Biochemist: The target is the bacterial UPF0235 protein BWX66_01498: MSWIEQRNDGVVVLISVRPRASRSAVTGISGGRLRVEVNSAPQDGEATRQALETLAKAVGAKASDATLLQGATNRHKVVFIAGVQVDECKKRLGID

The starting nanobody, numbered sequentially along its chain, is: EVQLVESGGGLVQAGGSLRLSCVASGITISKQTLAWYRQPPGNERDWVATIYKGKIFYADSVKGRFTVSRDNAKNTLYLQMNSLEPEDTATYYCWDQDNNIWGQGTLVTVSS

A model of the two together, with the target as the first chain:
């Protein structure tokens, strides 16, 4: 599966969340997943919330447009982001 | 305070059906992103389905057999499970993504 696919009126993105980073950022692709770094601890739900927010902002969406489809308790997550297109996401992220 | 309470689990024969309920308080379910997860014995929690702004997403392993619905008047999310298989045996949890709140779970055991 590609790390990003068009689905309905949005995109599905495969991510890997890296907690305890110095700041929150999308940092590239590794292992077929978009790496999302967040500065929170991994176990309190804050890492998930920060990851969805960080990803949404990076692709020009609102945090409220991102929803988790898999990985509520796993660093490997599947995220749906409404209202965006694959090509625009790739352009905003600087990834082909 | 946000609270989710699952019910409807039990012992069922393979091929059978069950309907799980998740009753919410402290939120209005029509405004939330809610999900069903399940934890098979000795395993991690696996995603089952999510409802987001009226759109429903299913894991491939349950698509066509499980159906999510909700009753806004009862503030309740449902999971209708048909054609149950032993592999569906798990504790099923309701999750509010927006508040990061889990219910306590309801056990489903599918026997052959």
């Amino acid at each position: 599966m590609s790390w990003i696919e068009q689905r309905n009126d949005g995109v599905v993105v495969l991510i890997s969340v890296r907690p305890r980073a110095s700041r929150s950022a999308v940092t590239g692709i590794s292992g077929g997943r978009l790496r999302v770094e967040v500065n929170s601890a991994p176990q309190d739900g804050e890492a998930t919330r920060q990851a969805l927010e960080t990803l949404a902002k990076a692709v020009g969406a609102k945090a409220s447009d991102a929803t988790l489809l898999q990985g509520a308790t796993n660093r490997h997550k599947v995220v749906f982001i409404a209202g965006v297109q694959v090509d625009e996401c790739k352009k905003r992220l600087g990834i082909d | 305070e946000v609270q989710l309470v699952e019910s409807g689990g039990g012992l069922v024969q393979a091929g059978g059906s069950l309907r799980l309920s998740c009753v919410a308080s402290g939120i209005t379910i029509s405004k939330q992103t809610l999900a069903w997860y399940r934890q098979p014995p000795g395993n991690e929690r696996d995603w089952v389905a999510t409802i987001y702004k009226g759109k429903i997403f299913y894991a491939d392993s349950v698509k066509g057999r499980f159906t999510v619905s909700r009753d806004n008047a009862k503030n309740t999310l449902y999971l209708q499970m048909n054609s149950l298989e032993p592999e569906d045996t798990a504790t099923y949890y309701c999750w509010d993504q927006d508040n990061n709140i889990w219910g306590q779970g309801t056990l489903v055991t599918v026997s052959s």

Structural biologist: Every structure and outcome here comes from computation, not from experimental measurement.

Biochemist: The first round is Q32R, in the binder's CDR1. Q32 has no lasting contact with the target. What happens?

Structural biologist: It is predicted to be harmless, ranking about level with the start, which remains the working design. Arginine doesn't engage the target either, so its charge presumably finds no partner.

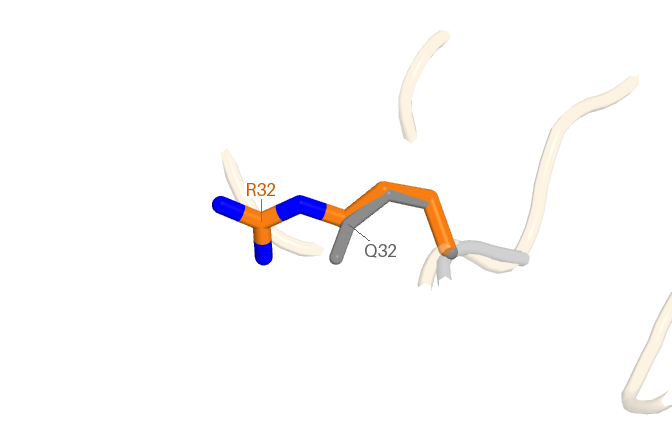
Q32R, with no target residue near enough to draw; close-ups show old side chains in gray, new ones in orange and target residues in blue. Here and below, any dashes link polar atoms that lie close in one sampled model; only those that persist from model to model count as bonds in the text.

Biochemist: What about F57Y in CDR2? The phenylalanine rests against the target's R7, L69 and F80.

Structural biologist: It ranks far worse, and the binder can't be placed with confidence. The added hydroxyl may be awkward beside the greasy L69 and F80, but there are no reliable contacts to confirm that.

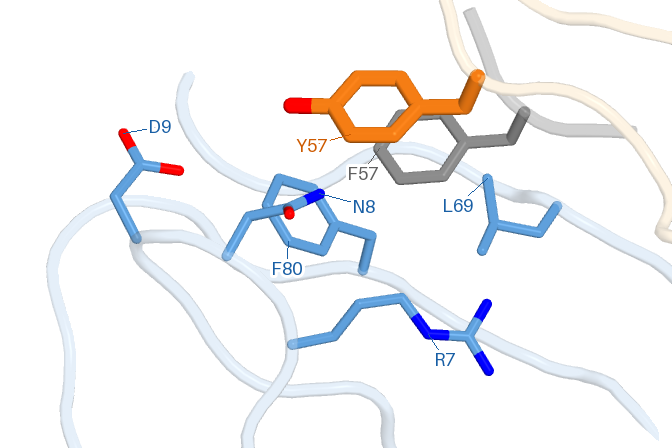
F57Y with target residues R7, N8, D9, L69 and F80.

Biochemist: Next is Y52L+F57Y. Y52, also in CDR2, hydrogen-bonds to the backbone of the target's S64 and D65 and lies against D65, T67, F80 and A82.

Structural biologist: The modelled interface deteriorates. L52 touches only the target's F80, while Y57 meets N8 and F80 and bonds to D9. The binder's framework residues Y37 and W47 lose their original backbone bonds, though Y37 finds another at target L68. Leucine's side chain can't donate hydrogen bonds, which may matter, but F57Y is already costly alone.

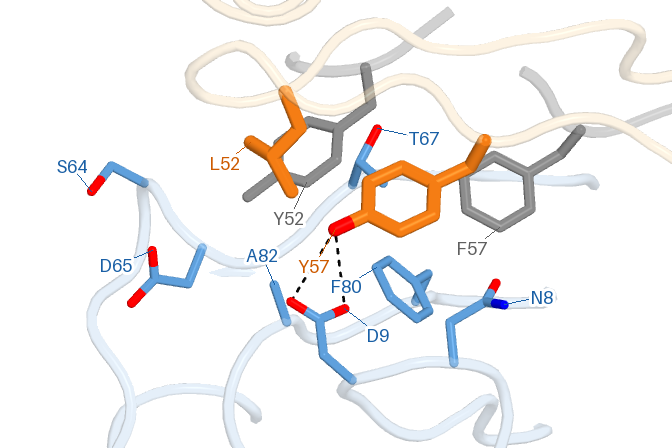
Y52L+F57Y with target residues including S64, D65, T67 and F80.

Biochemist: And Y52M+W95V? W95, in CDR3, sits against the target's L68 and A72.

Structural biologist: That ranks far worse, with no dependable binding arrangement. Methionine gives up the hydroxyl and valine removes a broad hydrophobic surface, so either could be responsible.

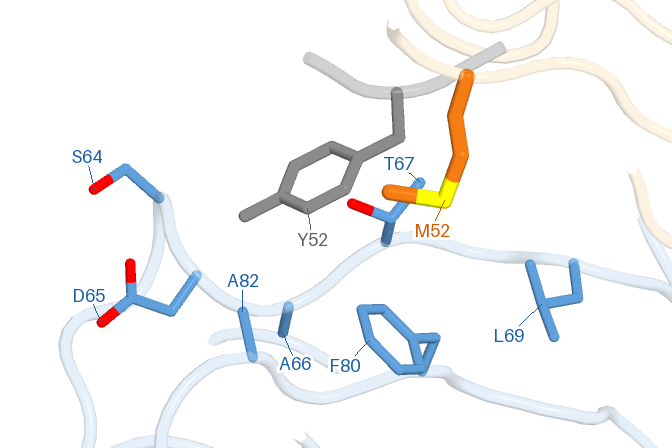
Y52M with target residues including S64, D65, T67 and F80.

Biochemist: Then T50I+Y52W. T50, in CDR2, bonds to the backbone of the target's L68 and touches L69.

Structural biologist: The pair is predicted to be very harmful, leaving the binder's position uncertain. Both side chains grow and lose a hydroxyl, so crowding and lost hydrogen bonds are both plausible causes.

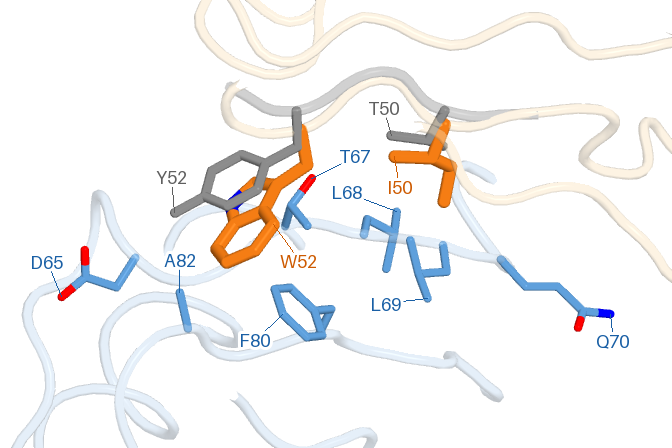
T50I+Y52W laid onto the earlier design's pose, with target residues including T67, L68, L69 and F80.

Biochemist: How does Y52S+F57Y fare, replacing the tyrosine that reaches the target's S64 and D65 and the phenylalanine beside L69 and F80?

Structural biologist: It ranks worse. Y57 still meets L69 and F80. S52 touches and bonds to the target's T67, while the binder's Q97 loses its bond there. Serine seems too short to reach the backbone that tyrosine holds, though F57Y again confounds the result.

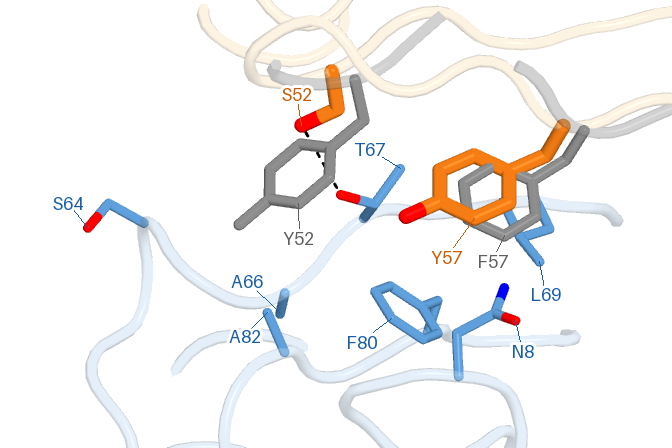
Y52S+F57Y with target residues including S64, T67, L69 and F80.

Biochemist: What does Y52Q do alone to that site, spanning the target's S64, D65, T67, F80 and A82?

Structural biologist: It is predicted to be harmless, and the start remains the working design. Q52 bonds to the backbone of the target's S64 and A66, and both touches and bonds to T67, which loses its bond to binder Q97. Apparently a long polar side chain can stand in for the ring.

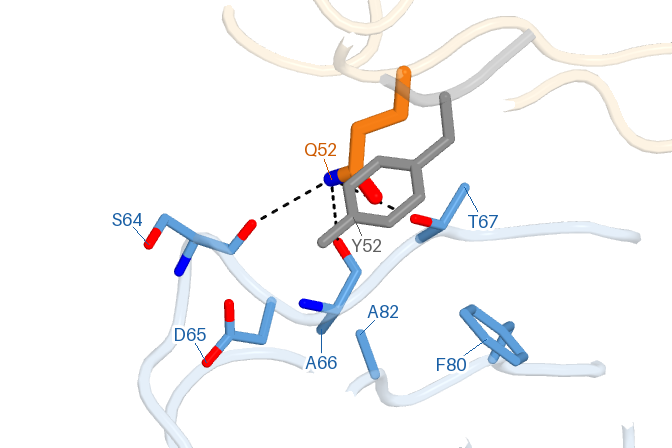
Y52Q with target residues including S64, D65, A66 and T67.

Biochemist: And Y52K, in place of the same tyrosine and its bonds to the target's S64 and D65?

Structural biologist: The modelled interface improves, and this becomes the working design. K52 lies along the target's T67 and bonds to the backbone of S64 and A66, where a helix gives way to a strand. Its flexible chain and positive tip probably suit the carbonyl oxygens there. The binder's W47 backbone also gains a bond to target Q70, and binder F57 and W102 reach T67 and T73, respectively. The gain comes despite binder K53 losing its salt bridge to target D65 and Q97 leaving T67.

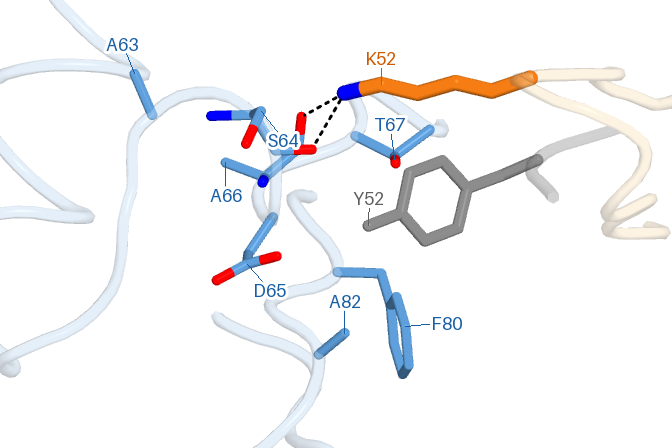
Y52K with target residues including S64, D65, A66 and T67.

Biochemist: On that background comes K55V+F57Y. K55, in CDR2, forms a salt bridge with the target's D9, and F57 now touches T67, L69 and F80.

Structural biologist: This one ranks worse. Y57 keeps the same neighbors, but V55 makes no lasting contact. Losing D9 with nothing in return may add to any cost of the hydroxyl at 57.

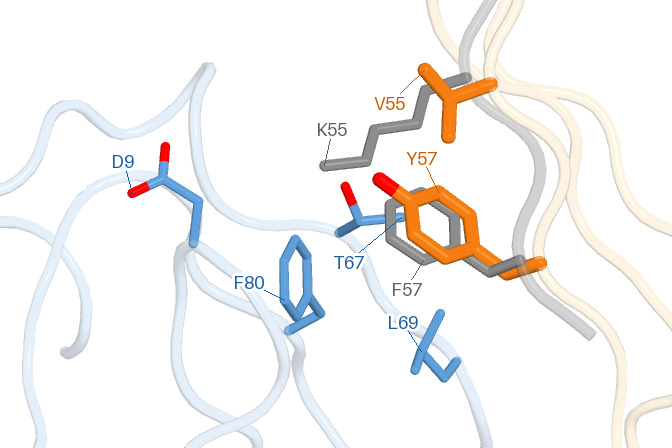
K55V+F57Y with target residues D9, T67, L69 and F80.

Biochemist: What about K55Y+N100D? That replaces the lysine paired with the target's D9, and a CDR3 asparagine that touches the target's G45.

Structural biologist: The ranking is essentially unchanged, so neither is kept. Y55 hydrogen-bonds to D9 and lies against D9, F80 and A82 of the target. D100 stays against G45 and bonds to its backbone. The new contacts may simply offset the lost salt bridge.

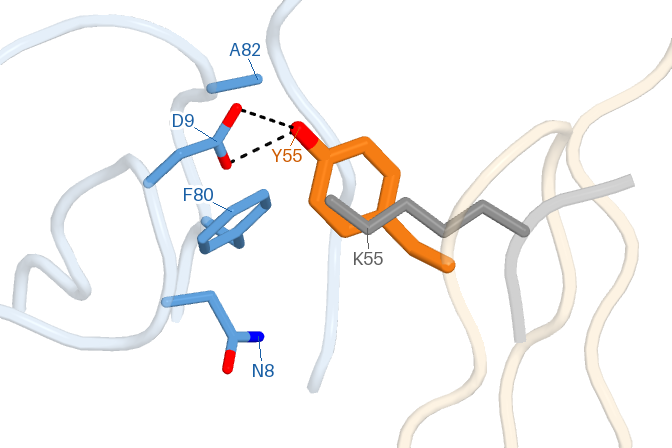
K55Y with target residues N8, D9, F80 and A82.

Biochemist: Next, T50I+K52N. T50 now only grazes the target's T67 and L68, while K52 holds the backbone of S64 and A66.

Structural biologist: The modelled interface deteriorates sharply, and no placement is trustworthy. Asparagine may be too short to replace lysine, but the bulkier isoleucine could also contribute.

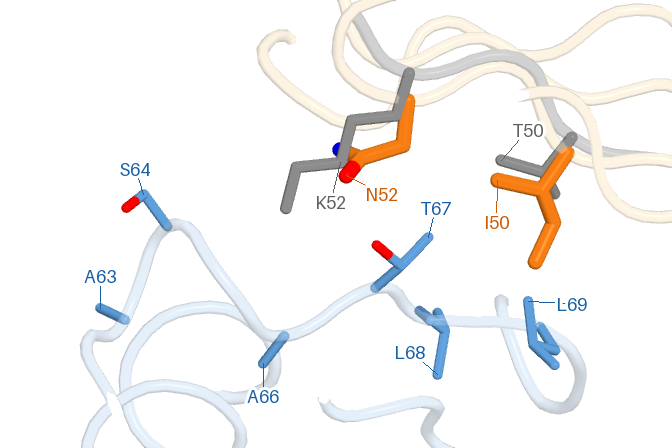
T50I+K52N laid onto the earlier design's pose, with target residues including S64, A66, T67 and L68.

Biochemist: And K55Y+I56L? K55 has its salt bridge to the target's D9, and its neighbor I56 has no regular partner on the target.

Structural biologist: They are predicted to be harmless, with no clear gain, so the working design stands. Y55 again bonds to D9 and covers the target's F80 and A82, while L56 stays out of contact. Binder F57 and W102 lose touch with target T67 and T73, so this looks like another even trade.

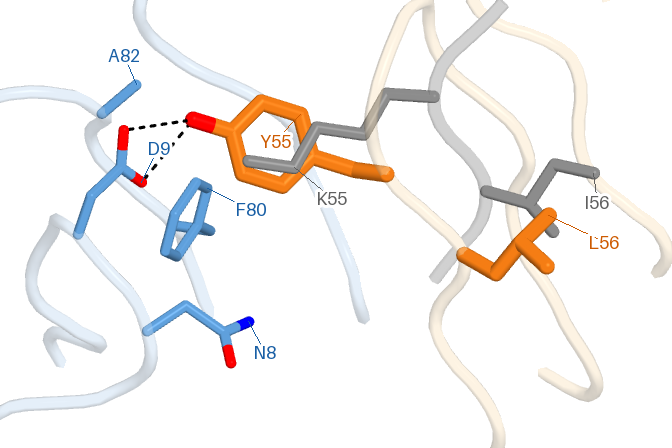
K55Y+I56L with target residues N8, D9, F80 and A82.

Biochemist: Then K52G+F57W, changing the lysine bonded to the target's S64 and A66 and the ring against T67, L69 and F80.

Structural biologist: That ranks far worse. W57 keeps those neighbors, but G52 no longer engages the target, and the binder's W47 loses its bond to target Q70. Removing lysine's backbone bonds is a likely cause, though the larger ring can't be excluded.

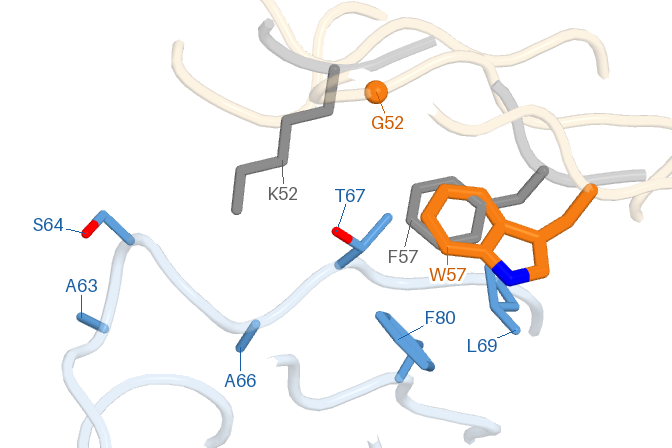
K52G+F57W with target residues including S64, A66, T67, L69 and F80.

Biochemist: What does D98N do? D98 is in CDR3, without a persistent target contact.

Structural biologist: The modelled interface holds steady, and the substitution isn't kept. N98 has no partner either, so the charge here seems unimportant.

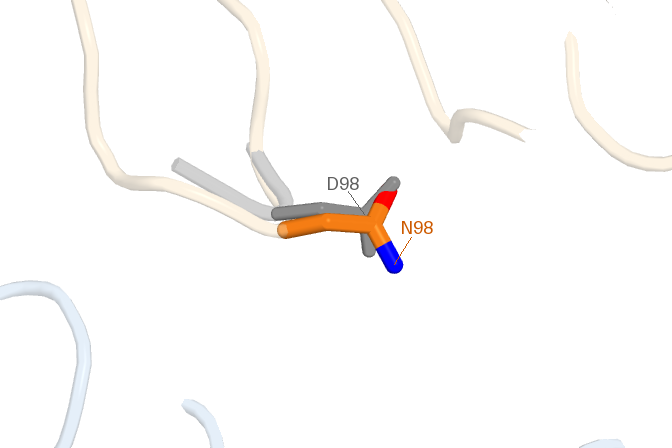
D98N, with no target residue near enough to draw.

Biochemist: Now K31S+K55Y. K31, in CDR1, makes no lasting contact, and K55 still pairs with the target's D9.

Structural biologist: The pair is predicted to be helpful and becomes the working design. Y55 bonds to D9 and rests against D9, F80 and A82, a mixed patch that plausibly suits a hydroxyl on an aromatic ring. The binder's Q97 gains backbone bonds to target A66 and L68, while K52 loses its bond to A66. S31 touches nothing. Since Y55 makes the same contacts in the pairings that rank level, they don't fully explain the gain, and neither substitution can take sole credit.

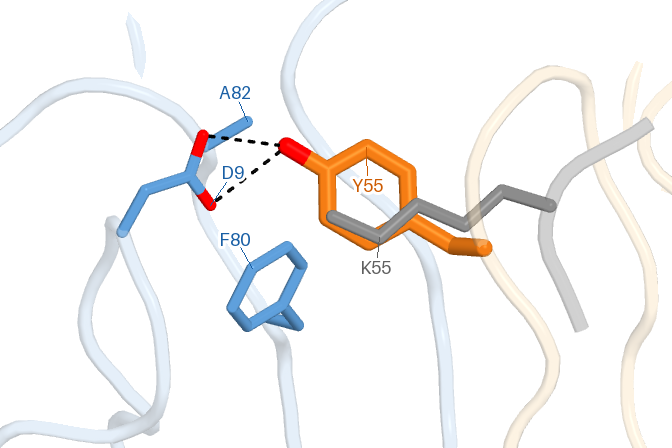
K55Y with target residues D9, F80 and A82.

Biochemist: How about N99S, at another CDR3 position with no regular target partner?

Structural biologist: It ranks about the same and isn't carried forward. Serine also stays clear of the target, presumably leaving little to gain or lose.

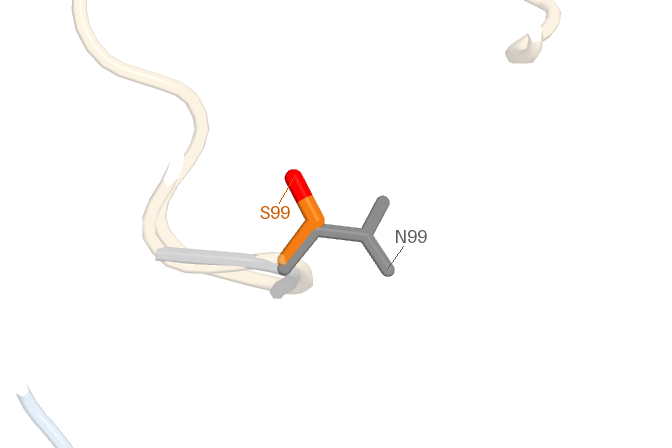
N99S, with no target residue near enough to draw.

Biochemist: And G54T+N100D? G54, in CDR2, has no stable contact. N100 now bonds to the backbone of the target's D44 and touches G45.

Structural biologist: Together they are predicted to be harmful. T54 gains no contact, and D100 stays against G45 but loses the D44 bond. Aspartate can't donate that bond as asparagine can, yet N100D is tolerated in its earlier pairing. Threonine might instead strain a loop that needs glycine's flexibility, so the cause remains open.

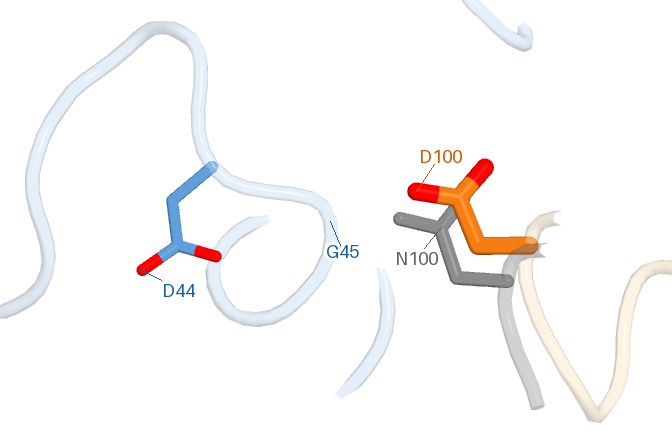
N100D with target residues D44 and G45.

Biochemist: What about T50I alone, where threonine just brushes the target's T67 and L68?

Structural biologist: The modelled interface deteriorates. I50 reaches the target's L69, but the binder's W47 loses its bond to that residue's backbone, which binder Y37 takes up. Binder Q97 also loses its bond to target A66. The extra bulk probably disturbs the fit along this strand, consistent with both earlier pairs containing T50I.

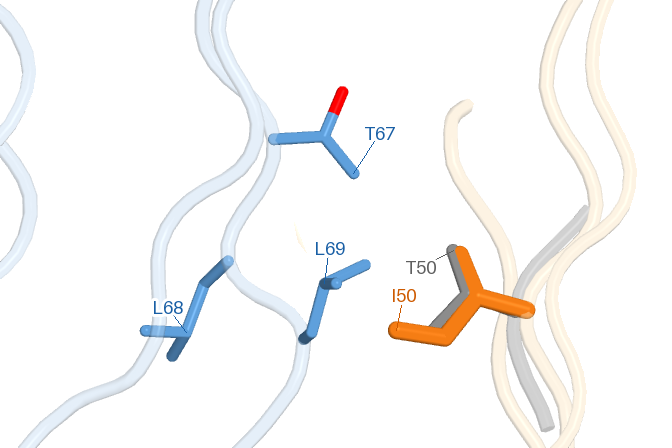
T50I with target residues T67, L68 and L69.

Biochemist: Which design comes out best overall?

Structural biologist: The one carrying K31S+Y52K+K55Y, which ranks far better than the start and has a confidently predicted interface. Its sequence is: EVQLVESGGGLVQAGGSLRLSCVASGITISSQTLAWYRQPPGNERDWVATIKKGYIFYADSVKGRFTVSRDNAKNTLYLQMNSLEPEDTATYYCWDQDNNIWGQGTLVTVSS

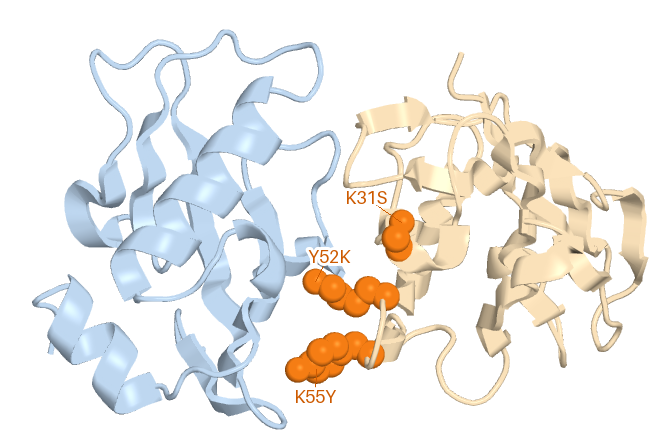
The whole final complex, with the target in pale blue, the binder in pale orange and side chains that differ from the start as orange spheres.

Biochemist: So what does this target want from a binder?

Structural biologist: The predictions favor hydrogen bonds to the target's backbone from S64 to A72, flanked by aromatic rings. The binder's Q97 bonds to A66 and L68, W47 to L69 and Y37 to A72, while W95 and W102 add hydrophobic contact around A72. At the edges, binder E44 bonds to target N74 and binder N100 to target D44. Most of these are never varied alone, so their importance is inferred from contacts.

Binder position 52 favors a long hydrogen-bond donor, best of all lysine, which in the final model bonds to the target's S64 backbone and T67. Position 55 suits a residue that reaches target D9, with tyrosine also covering F80 and A82. Position 57 favors phenylalanine against target L69 and F80, and position 50 prefers threonine to isoleucine.

The clearest things to avoid are F57Y and T50I, each predicted to be harmful alone. Short or nonpolar residues at 52 also fare poorly, though only ever alongside other substitutions. The substitutions tried at binder positions 32, 98 and 99, out of contact with the target, make little predicted difference.